Substitutions in a nanobody against thioredoxin

Target, thioredoxin from Actinomycetota (possibly one domain): MGLRSIDSPRRRPAPTTAHLTDSAGVTHVLTLEPRTLIVAVKSNCDGCRPFVEDLSIEFSDWRLIVVTRDPKPPEAGHRTVWFAPELMDDLEVVSAPFFVALDGSPLNVVTEGVVFAPEQVAREISEF

Starting nanobody, numbered sequentially along the chain: EVQLVESGGGLVQAGGSLRLSCVASGITLGDGAYAWYRQPPGNERDWVATIIGRRTDYADSVKGRFTVSRDNAKNTLYLQMNSLEPEDTATYYCWDHDHDIWGQGTLVTVSS

In silico complex, binder last:
């Protein structure tokens, strides 16, 4: 049994679009699709580091989108981290590292939680 | 004002046991998200164990040997470490996810 949020996750409607702003300040509007994994990170966060720095991490057929409320310059060899405070508000994400898994038609939050390592996320979503 | 202070580290022979403590002040430990990390000499800080509410989880390398717990009456997190191996040598830190606060760490040295 994988890690769950402090509050037990409940299926709930997900937003259908997201505004993702890159490091150059350009905002992209993305339609959110089934099997999307949102991972929230923040600055000066050692627990977040593996989600940004370890490009070998794979989450099966889930699309990974890493988001933050505090944009920072891109670093070579790291994942893109999108500035997406509105998406985080819509998903009720107030801490980091935190993950939200989106799936279904219509799109729903199917699981979520505070996490400390990518392996915890991988174990949790492997049950879907 | 909010502080986490680890203690209980030291030198122990392989196969031995230690219990680490992480005492919180300025906050009351409760249903929040807390973790233990360790930093082996010359390496990056690695996740060890998590306690969130009543749920616990462990890195594969320590599963079955380490147990995390919380004593709310003492405002303290614990890490019970059994069957210690030289590879467990590290500075151990506790972390409060919700307040983003780290302790200063306690050194554990496991001799062969």
């Amino acid at each position: 049994m994988g890690l769950r949020s402090i509050d037990s996750p409940r299926r709930r409607p997900a937003p259908t679009t997201a505004h993702l702003t890159d490091s150059a300040g350009v905002t992209h509007v993305l339609t959110l699709e089934p099997r999307t994994l949102i991972v929230a990170v923040k600055s000066n966060c050692d627990g977040c580091r593996p989600f940004v720095e370890d490009l070998s991490i794979e989450f099966s057929d889930w699309r990974l989108i890493v988001v933050t409320r505090d944009p920072k310059p891109p670093e070579a060899g790291h994942r893109t981290v999108w500035f997406a405070p509105e998406l985080m508000d819509d998903l009720e994400v107030v801490s980091a590292p935190f993950f939200v898994a989106l799936d279904g038609s219509p799109l729903n939050v199917v699981t979520e939680g505070v996490v400390f390592a990518p392996e915890q996320v991988a174990r949790e979503i492997s049950e879907f | 004002e909010v502080q986490l202070v680890e203690s209980g580290g030291g030198l122990v022979q392989a196969g031995g046991s230690l219990r680490l403590s992480c005492v919180a002040s300025g906050i009351t430990l409760g249903d929040g998200a807390y973790a233990w990390y360790r930093q082996p000499p010359g390496n990056e800080r690695d996740w060890v164990a998590t306690i969130i509410g009543r749920r616990t989880d462990y890195a594969d390398s320590v599963k079955g040997r380490f147990t995390v717990s919380r004593d709310n009456a003492k405002n303290t997190l614990y890490l019970q470490m059994n069957s210690l191996e030289p590879e467990d040598t590290a500075t151990y830190y506790c972390w409060d996810h919700d307040h983003d606060i780290w302790g200063q760490g306690t050194l554990v040295t496991v001799s062969s």

All structures and binding effects described here were computed, not measured.

Round 1. A35→R/R55→H was annotated as sharply affinity-reducing in the prediction. No reliable pose emerged. In the parent, A35 of CDR1 lay against target F116, while R55 of CDR2 only grazed target M1. A long, charged arginine may not fit beside that aromatic ring.

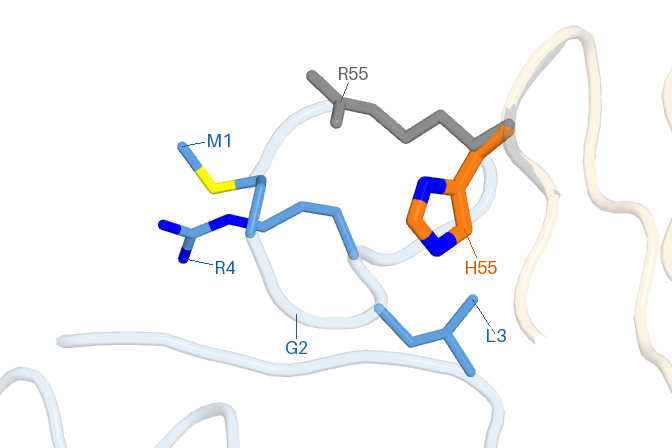
R55→H overlaid on the parent's pose near target M1, G2, L3 and R4, with the old side chain gray, the new one orange and target residues blue. Each close-up shows one of several predicted models, with close polar atoms joined by dashes; the discussion ignores those that don't recur across predictions.

Round 2. With I52→G/D57→F/H97→D, the binder was predicted to bind much less readily. It could not be placed with confidence. In CDR2, I52 had covered target L3, S5 and V114, and D57 had bonded to target Q120 and R123. H97 of CDR3 had lain along target S95, A96, V114 and F116. Any of these changes could have contributed.

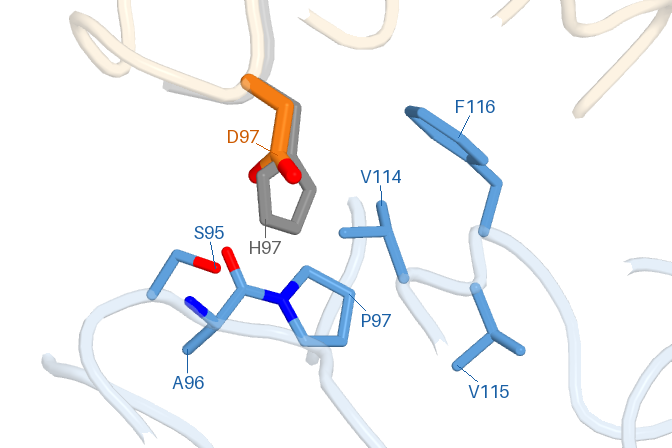
H97→D overlaid on the parent's pose beside target S95, A96, P97, V114 and F116.

Round 3. Under A35→S/A59→R/D100→E, predicted affinity went far down. The pose became uncertain. Serine put a hydroxyl where alanine had met target F116, a possible mismatch with the nonpolar ring. A59 of CDR2 had only brushed target E119, and glutamate preserved the charge with which D100 of CDR3 had paired with target K42.

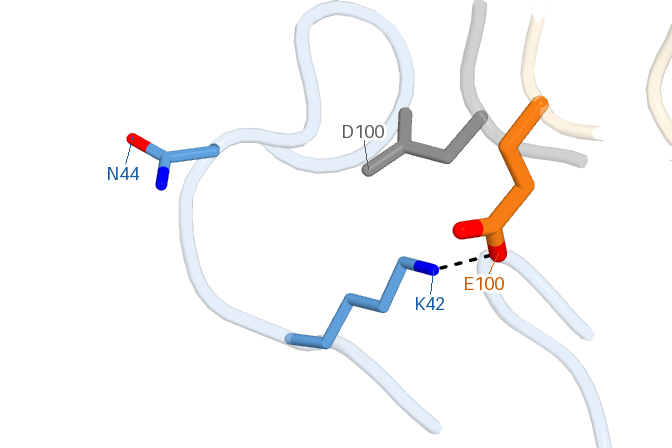
D100→E with target K42 and N44.

Round 4. With D57→Y/Y58→I, the binder appeared in the model to bind less tightly. No dependable pose was found. Tyrosine could not reproduce the salt bridge from D57 to target R123, and might have disturbed the hydrogen bond to target Q120. Y58 had made only slight contact with target E119 and R123.

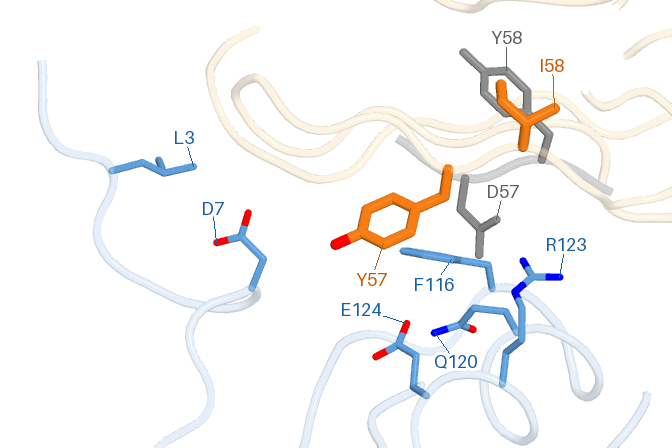
D57→Y and Y58→I with target F116, Q120, R123 and E124.

Round 5. For T50→S/T56→I/D100→E, the modelled interface bound far better, and this became the parent. S50 of CDR2 stayed against target F116 and added a hydrogen bond to target Q120; shedding a methyl group perhaps let its hydroxyl turn. E100 kept the bridge to target K42, and position 56 remained out of steady contact. Binder D46 gained a bridge to target R49 and the Y58 backbone bonded to target R123, while D57 lost its bridge to that arginine.

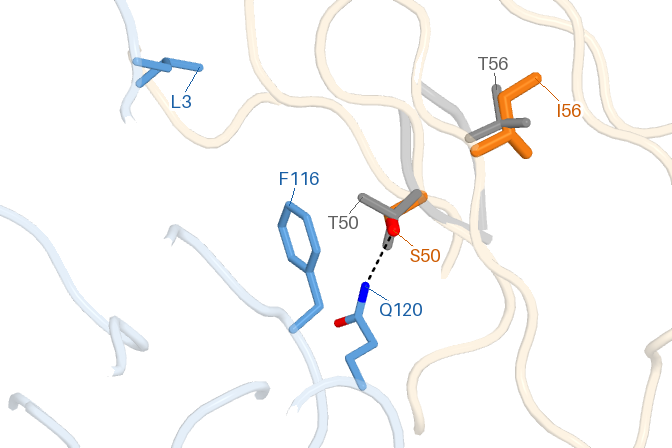
T50→S and T56→I with target L3, F116 and Q120.

Round 6. For Y34→Q/S50→H/D98→L, predicted affinity fell far below the parent's. The complex had no trustworthy pose. Histidine may have been too bulky for the space S50 occupied between target F116 and Q120. Y34 of CDR1 had only skimmed target F116, and D98 of CDR3 had rested against target L3.

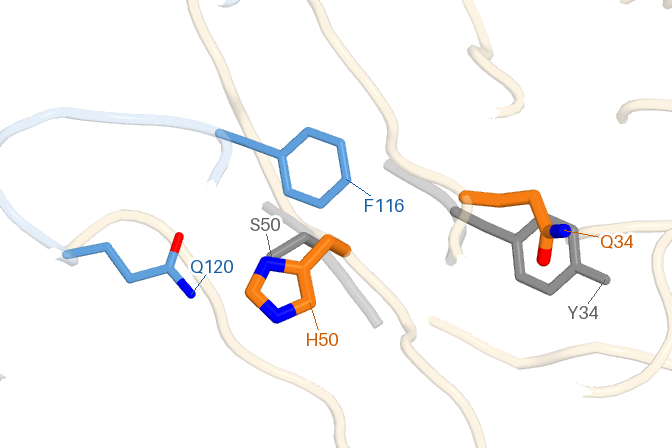
S50→H and Y34→Q with target F116 and Q120.

Round 7. D31→L/A35→Y was annotated as strongly reducing predicted affinity. The binder again lacked a reliable placement. D31 of CDR1 had made no lasting contact, so suspicion fell on position 35, where a tyrosine ring plausibly crowded target F116.

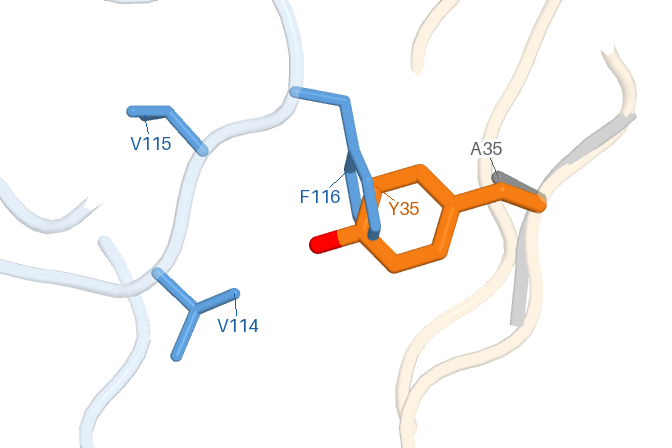
A35→Y overlaid on the parent's pose beside target V114, V115 and F116.

Round 8. With S50→T/I52→G/D98→Y, the binder was expected to bind less readily. Threonine still met target F116 but lost the hydrogen bond to target Q120. Glycine gave up the hydrophobic contact of I52 with target V114 and F116, and Y98 no longer held target L3. The parent's bridges from binder D46 to target R49 and from R55 to target D7 also disappeared.

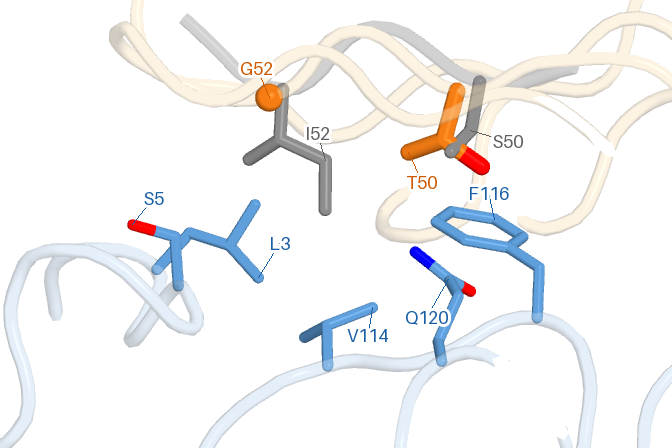
S50→T and I52→G with target L3, S5, V114, F116 and Q120.

Round 9. Under A33→G/D57→N/Y58→G, computed affinity dropped steeply. Neutral N57 still touched target Q120, but its hydrogen bond moved to target R123. G58 kept the backbone bond to that arginine, and position 33 in CDR1 remained marginal. These modest changes did not explain so large a drop; lost charge or a more flexible CDR2 may have mattered.

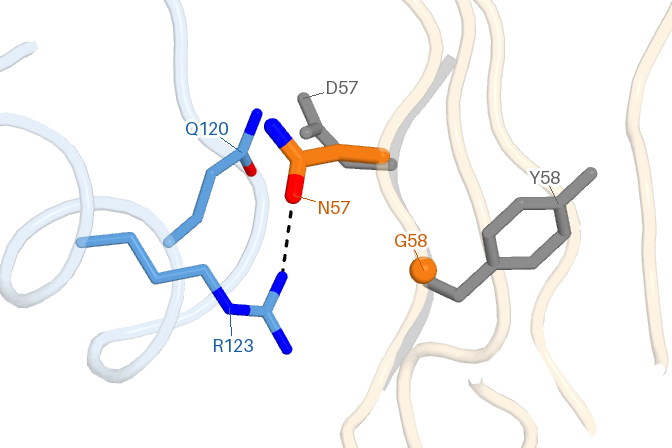
D57→N and Y58→G with target Q120 and R123.

Round 10. With Y34→H/Y58→D, the binder appeared to bind more tightly in the prediction, and both substitutions were carried forward. H34, like the tyrosine, hardly reached target F116. D58 kept the backbone bond to target R123, and D57 regained its salt bridge there. Extra negative charge near the arginine may have helped, though neither substitution was tested alone.

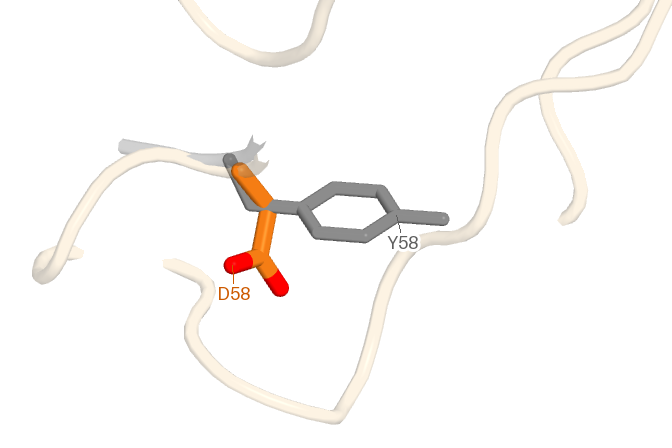
Y58→D, with no target residue close enough to be drawn.

Round 11. For A35→S/I52→G/R55→D, the predicted interface bound far worse. No pose was convincing. R55 had lain against target I6 and formed a salt bridge with target D7, so aspartate would have set like charges together. The variant also removed the I52 side chain from target S5, V114 and F116 and made position 35 polar.

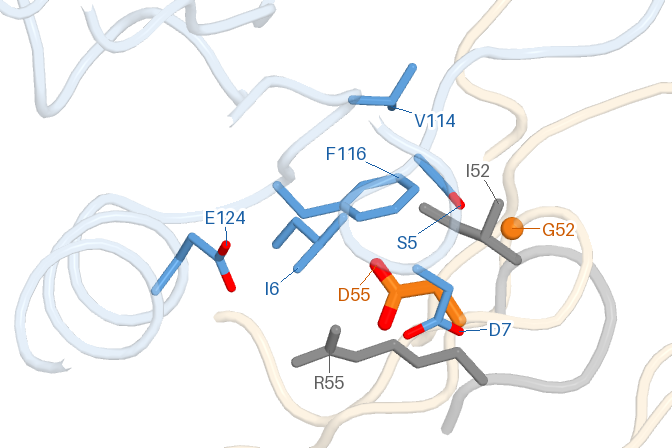
R55→D and I52→G with target S5, I6, D7, V114 and F116.

Round 12. For R54→K/D58→N/H97→D, predicted affinity stayed about level, and the parent was retained. K54 of CDR2 lost a faint contact with target D7, and N58 preserved the backbone bond to target R123. D97 touched target F116 where histidine had touched V114. Its tolerance here suggested that H97→D was not the sole cause of the drop in round 2.

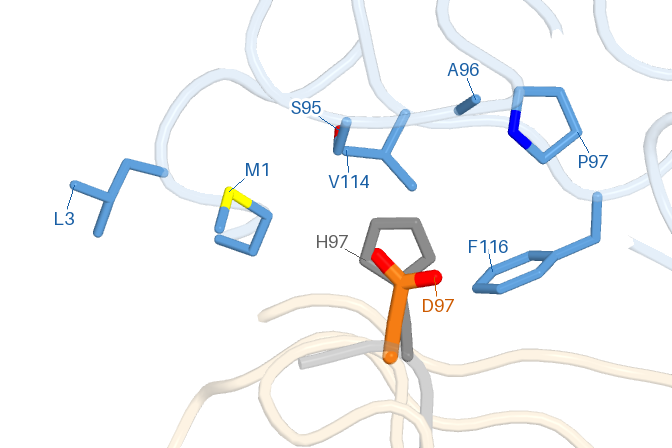
H97→D with target L3, S95, A96, V114 and F116.

Round 13. R54→K/D58→E/D98→A was annotated as affinity-enhancing in the model and became the parent. K54 and A98 gave up slight contacts with target D7 and L3, respectively. E58 kept the backbone bond to target R123, while D57 lost its bridge to it and binder K63 came close to its like charge. The contacts did not account for the gain.

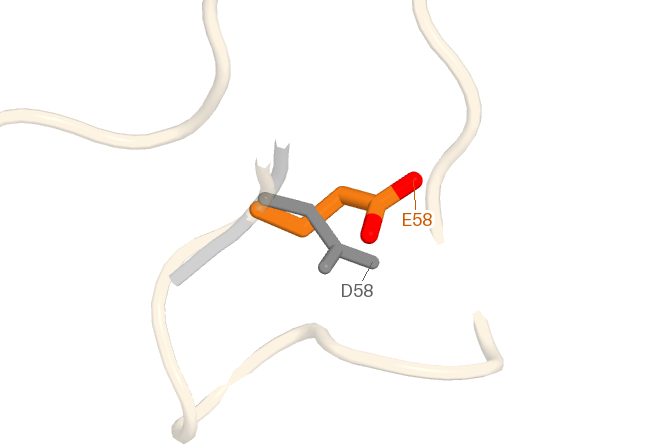
D58→E, with no target residue near enough to be shown.

Round 14. With G32→M/R55→K/A59→K, the binder was predicted to bind less readily. K55 still touched target D7 but lost the salt bridge and the contact with target I6, suggesting that charge alone could not replace arginine's reach. K59 settled against target E119 and D57 bridged to target R123 again, without offsetting the decline. M32 of CDR1 only grazed target L3.

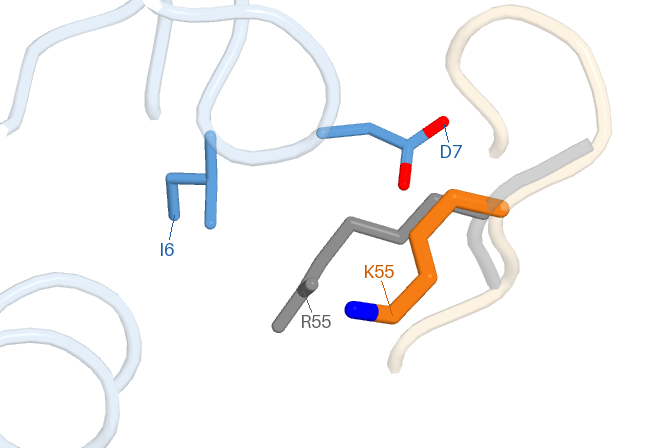
R55→K with target I6 and D7.

Round 15. Under G32→L/S50→N/I52→G, predicted affinity went down sharply. N50 preserved both the contact with target F116 and the bond to target Q120, and L32 stayed peripheral. The clearest loss was at position 52, where glycine left target V114 and F116 without their isoleucine partner. R55 also switched its bridge from target D7 to E124.

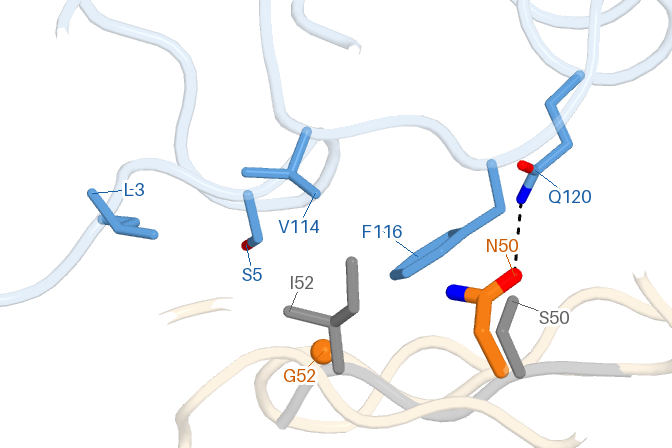
I52→G and S50→N with target L3, S5, V114, F116 and Q120.

Round 16. With G32→E/H34→S/D57→S, the modelled binder appeared to bind far less tightly. The short, neutral S57 lost the hydrogen bond to target Q120. Positions 32 and 34 remained at the edge of the interface, although replacing glycine could have strained CDR1.

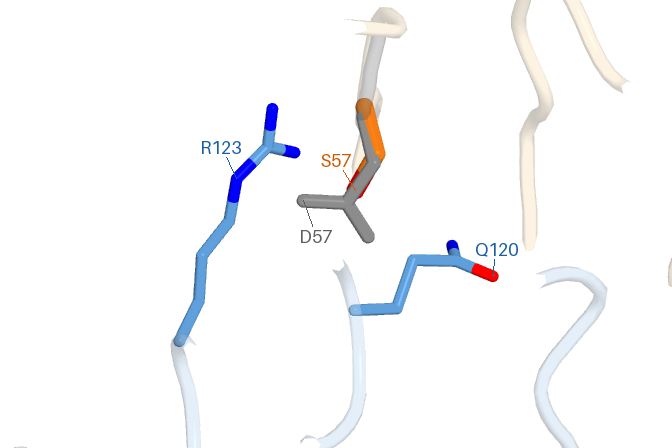
D57→S with target Q120 and R123.

Round 17. For G32→A/A35→I/A59→T, the computed interface bound far worse. T59 gained a hydrogen bond to target E119, and A32 drew away from target L3. I35 still met target F116, but framework Y37 lost its contact with the ring, and I52 lost target S5. The branched side chain may have displaced its neighbours.

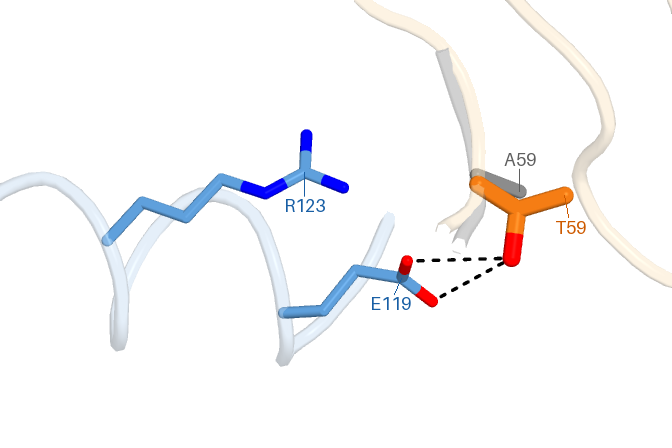
A59→T with target E119 and R123.

Round 18. For A33→I/E100→V, predicted affinity fell far below that of the parent. The pose shifted, with I33 now against target F83. Uncharged V100 could not keep the bridge to target K42. Binder Y37, I52 and W95 lost contact with target G47, S5 and F116, respectively. Either the added bulk or the missing charge could have driven the move.

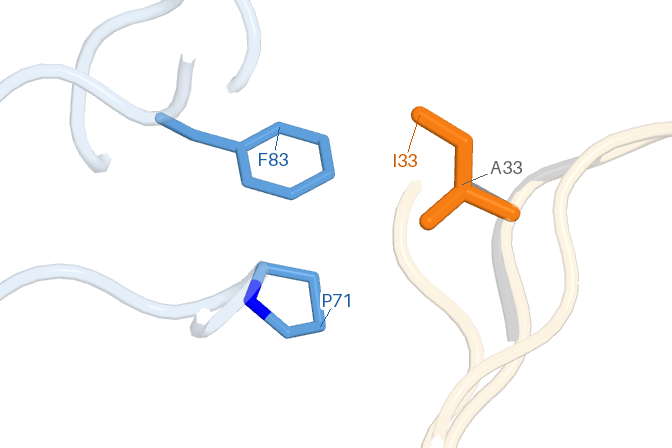
A33→I with target P71 and F83, the parent overlaid on the new pose.

Round 19. R55→L/D57→Y/A59→V was annotated as greatly reducing predicted affinity. No credible pose remained. Leucine could not bridge to target D7, and tyrosine replaced the carboxylate bonded to target Q120. Valine also added bulk near target E119 and R123.

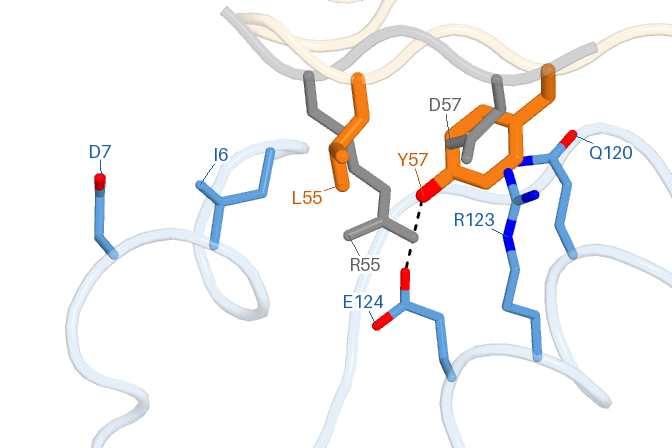
D57→Y and R55→L with target I6, D7, Q120, R123 and E124.

The best design came from round 13 and carried Y34→H/T50→S/R54→K/T56→I/Y58→E/D98→A/D100→E. Its interface was modelled with confidence, and it was predicted to bind far better than the start.

Final sequence: EVQLVESGGGLVQAGGSLRLSCVASGITLGDGAHAWYRQPPGNERDWVASIIGKRIDEADSVKGRFTVSRDNAKNTLYLQMNSLEPEDTATYYCWDHAHEIWGQGTLVTVSS

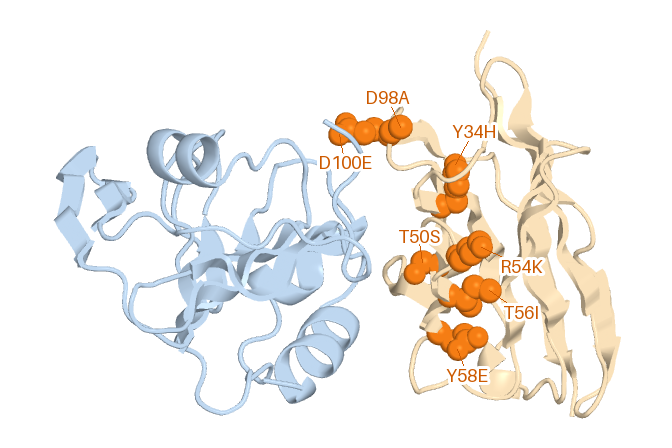
The final complex, with the target pale blue, the binder pale orange and side chains differing from the start as orange spheres.

Since substitutions always came in groups, the preferences at single positions are inferences. The predictions favored enclosing target F116 with binder A35, Y37, W47, S50, I52 and W95. That meant aromatic side chains at 37, 47 and 95 (never varied), a small nonpolar one at 35, a hydrophobic one at 52 that also reached target V114, and a small hydrogen-bonding one at 50 for target Q120.

Around this core, they favored arginine at 55 for target D7, aspartate at 57 for target Q120 and an acid at 100 for target K42. The unchanged framework residues E44, R45 and D60 paired with target R49, D46 and R123, respectively. Position 58 bonded through its backbone and did best with an acid, though asparagine was tolerated, as was aspartate at 97.

The predictions argued against bulk at 35 or 50, glycine at 52, and replacing R55 or D57. Every variant that altered binder G32, A33 or A59 also fared worse, even when it gained a contact.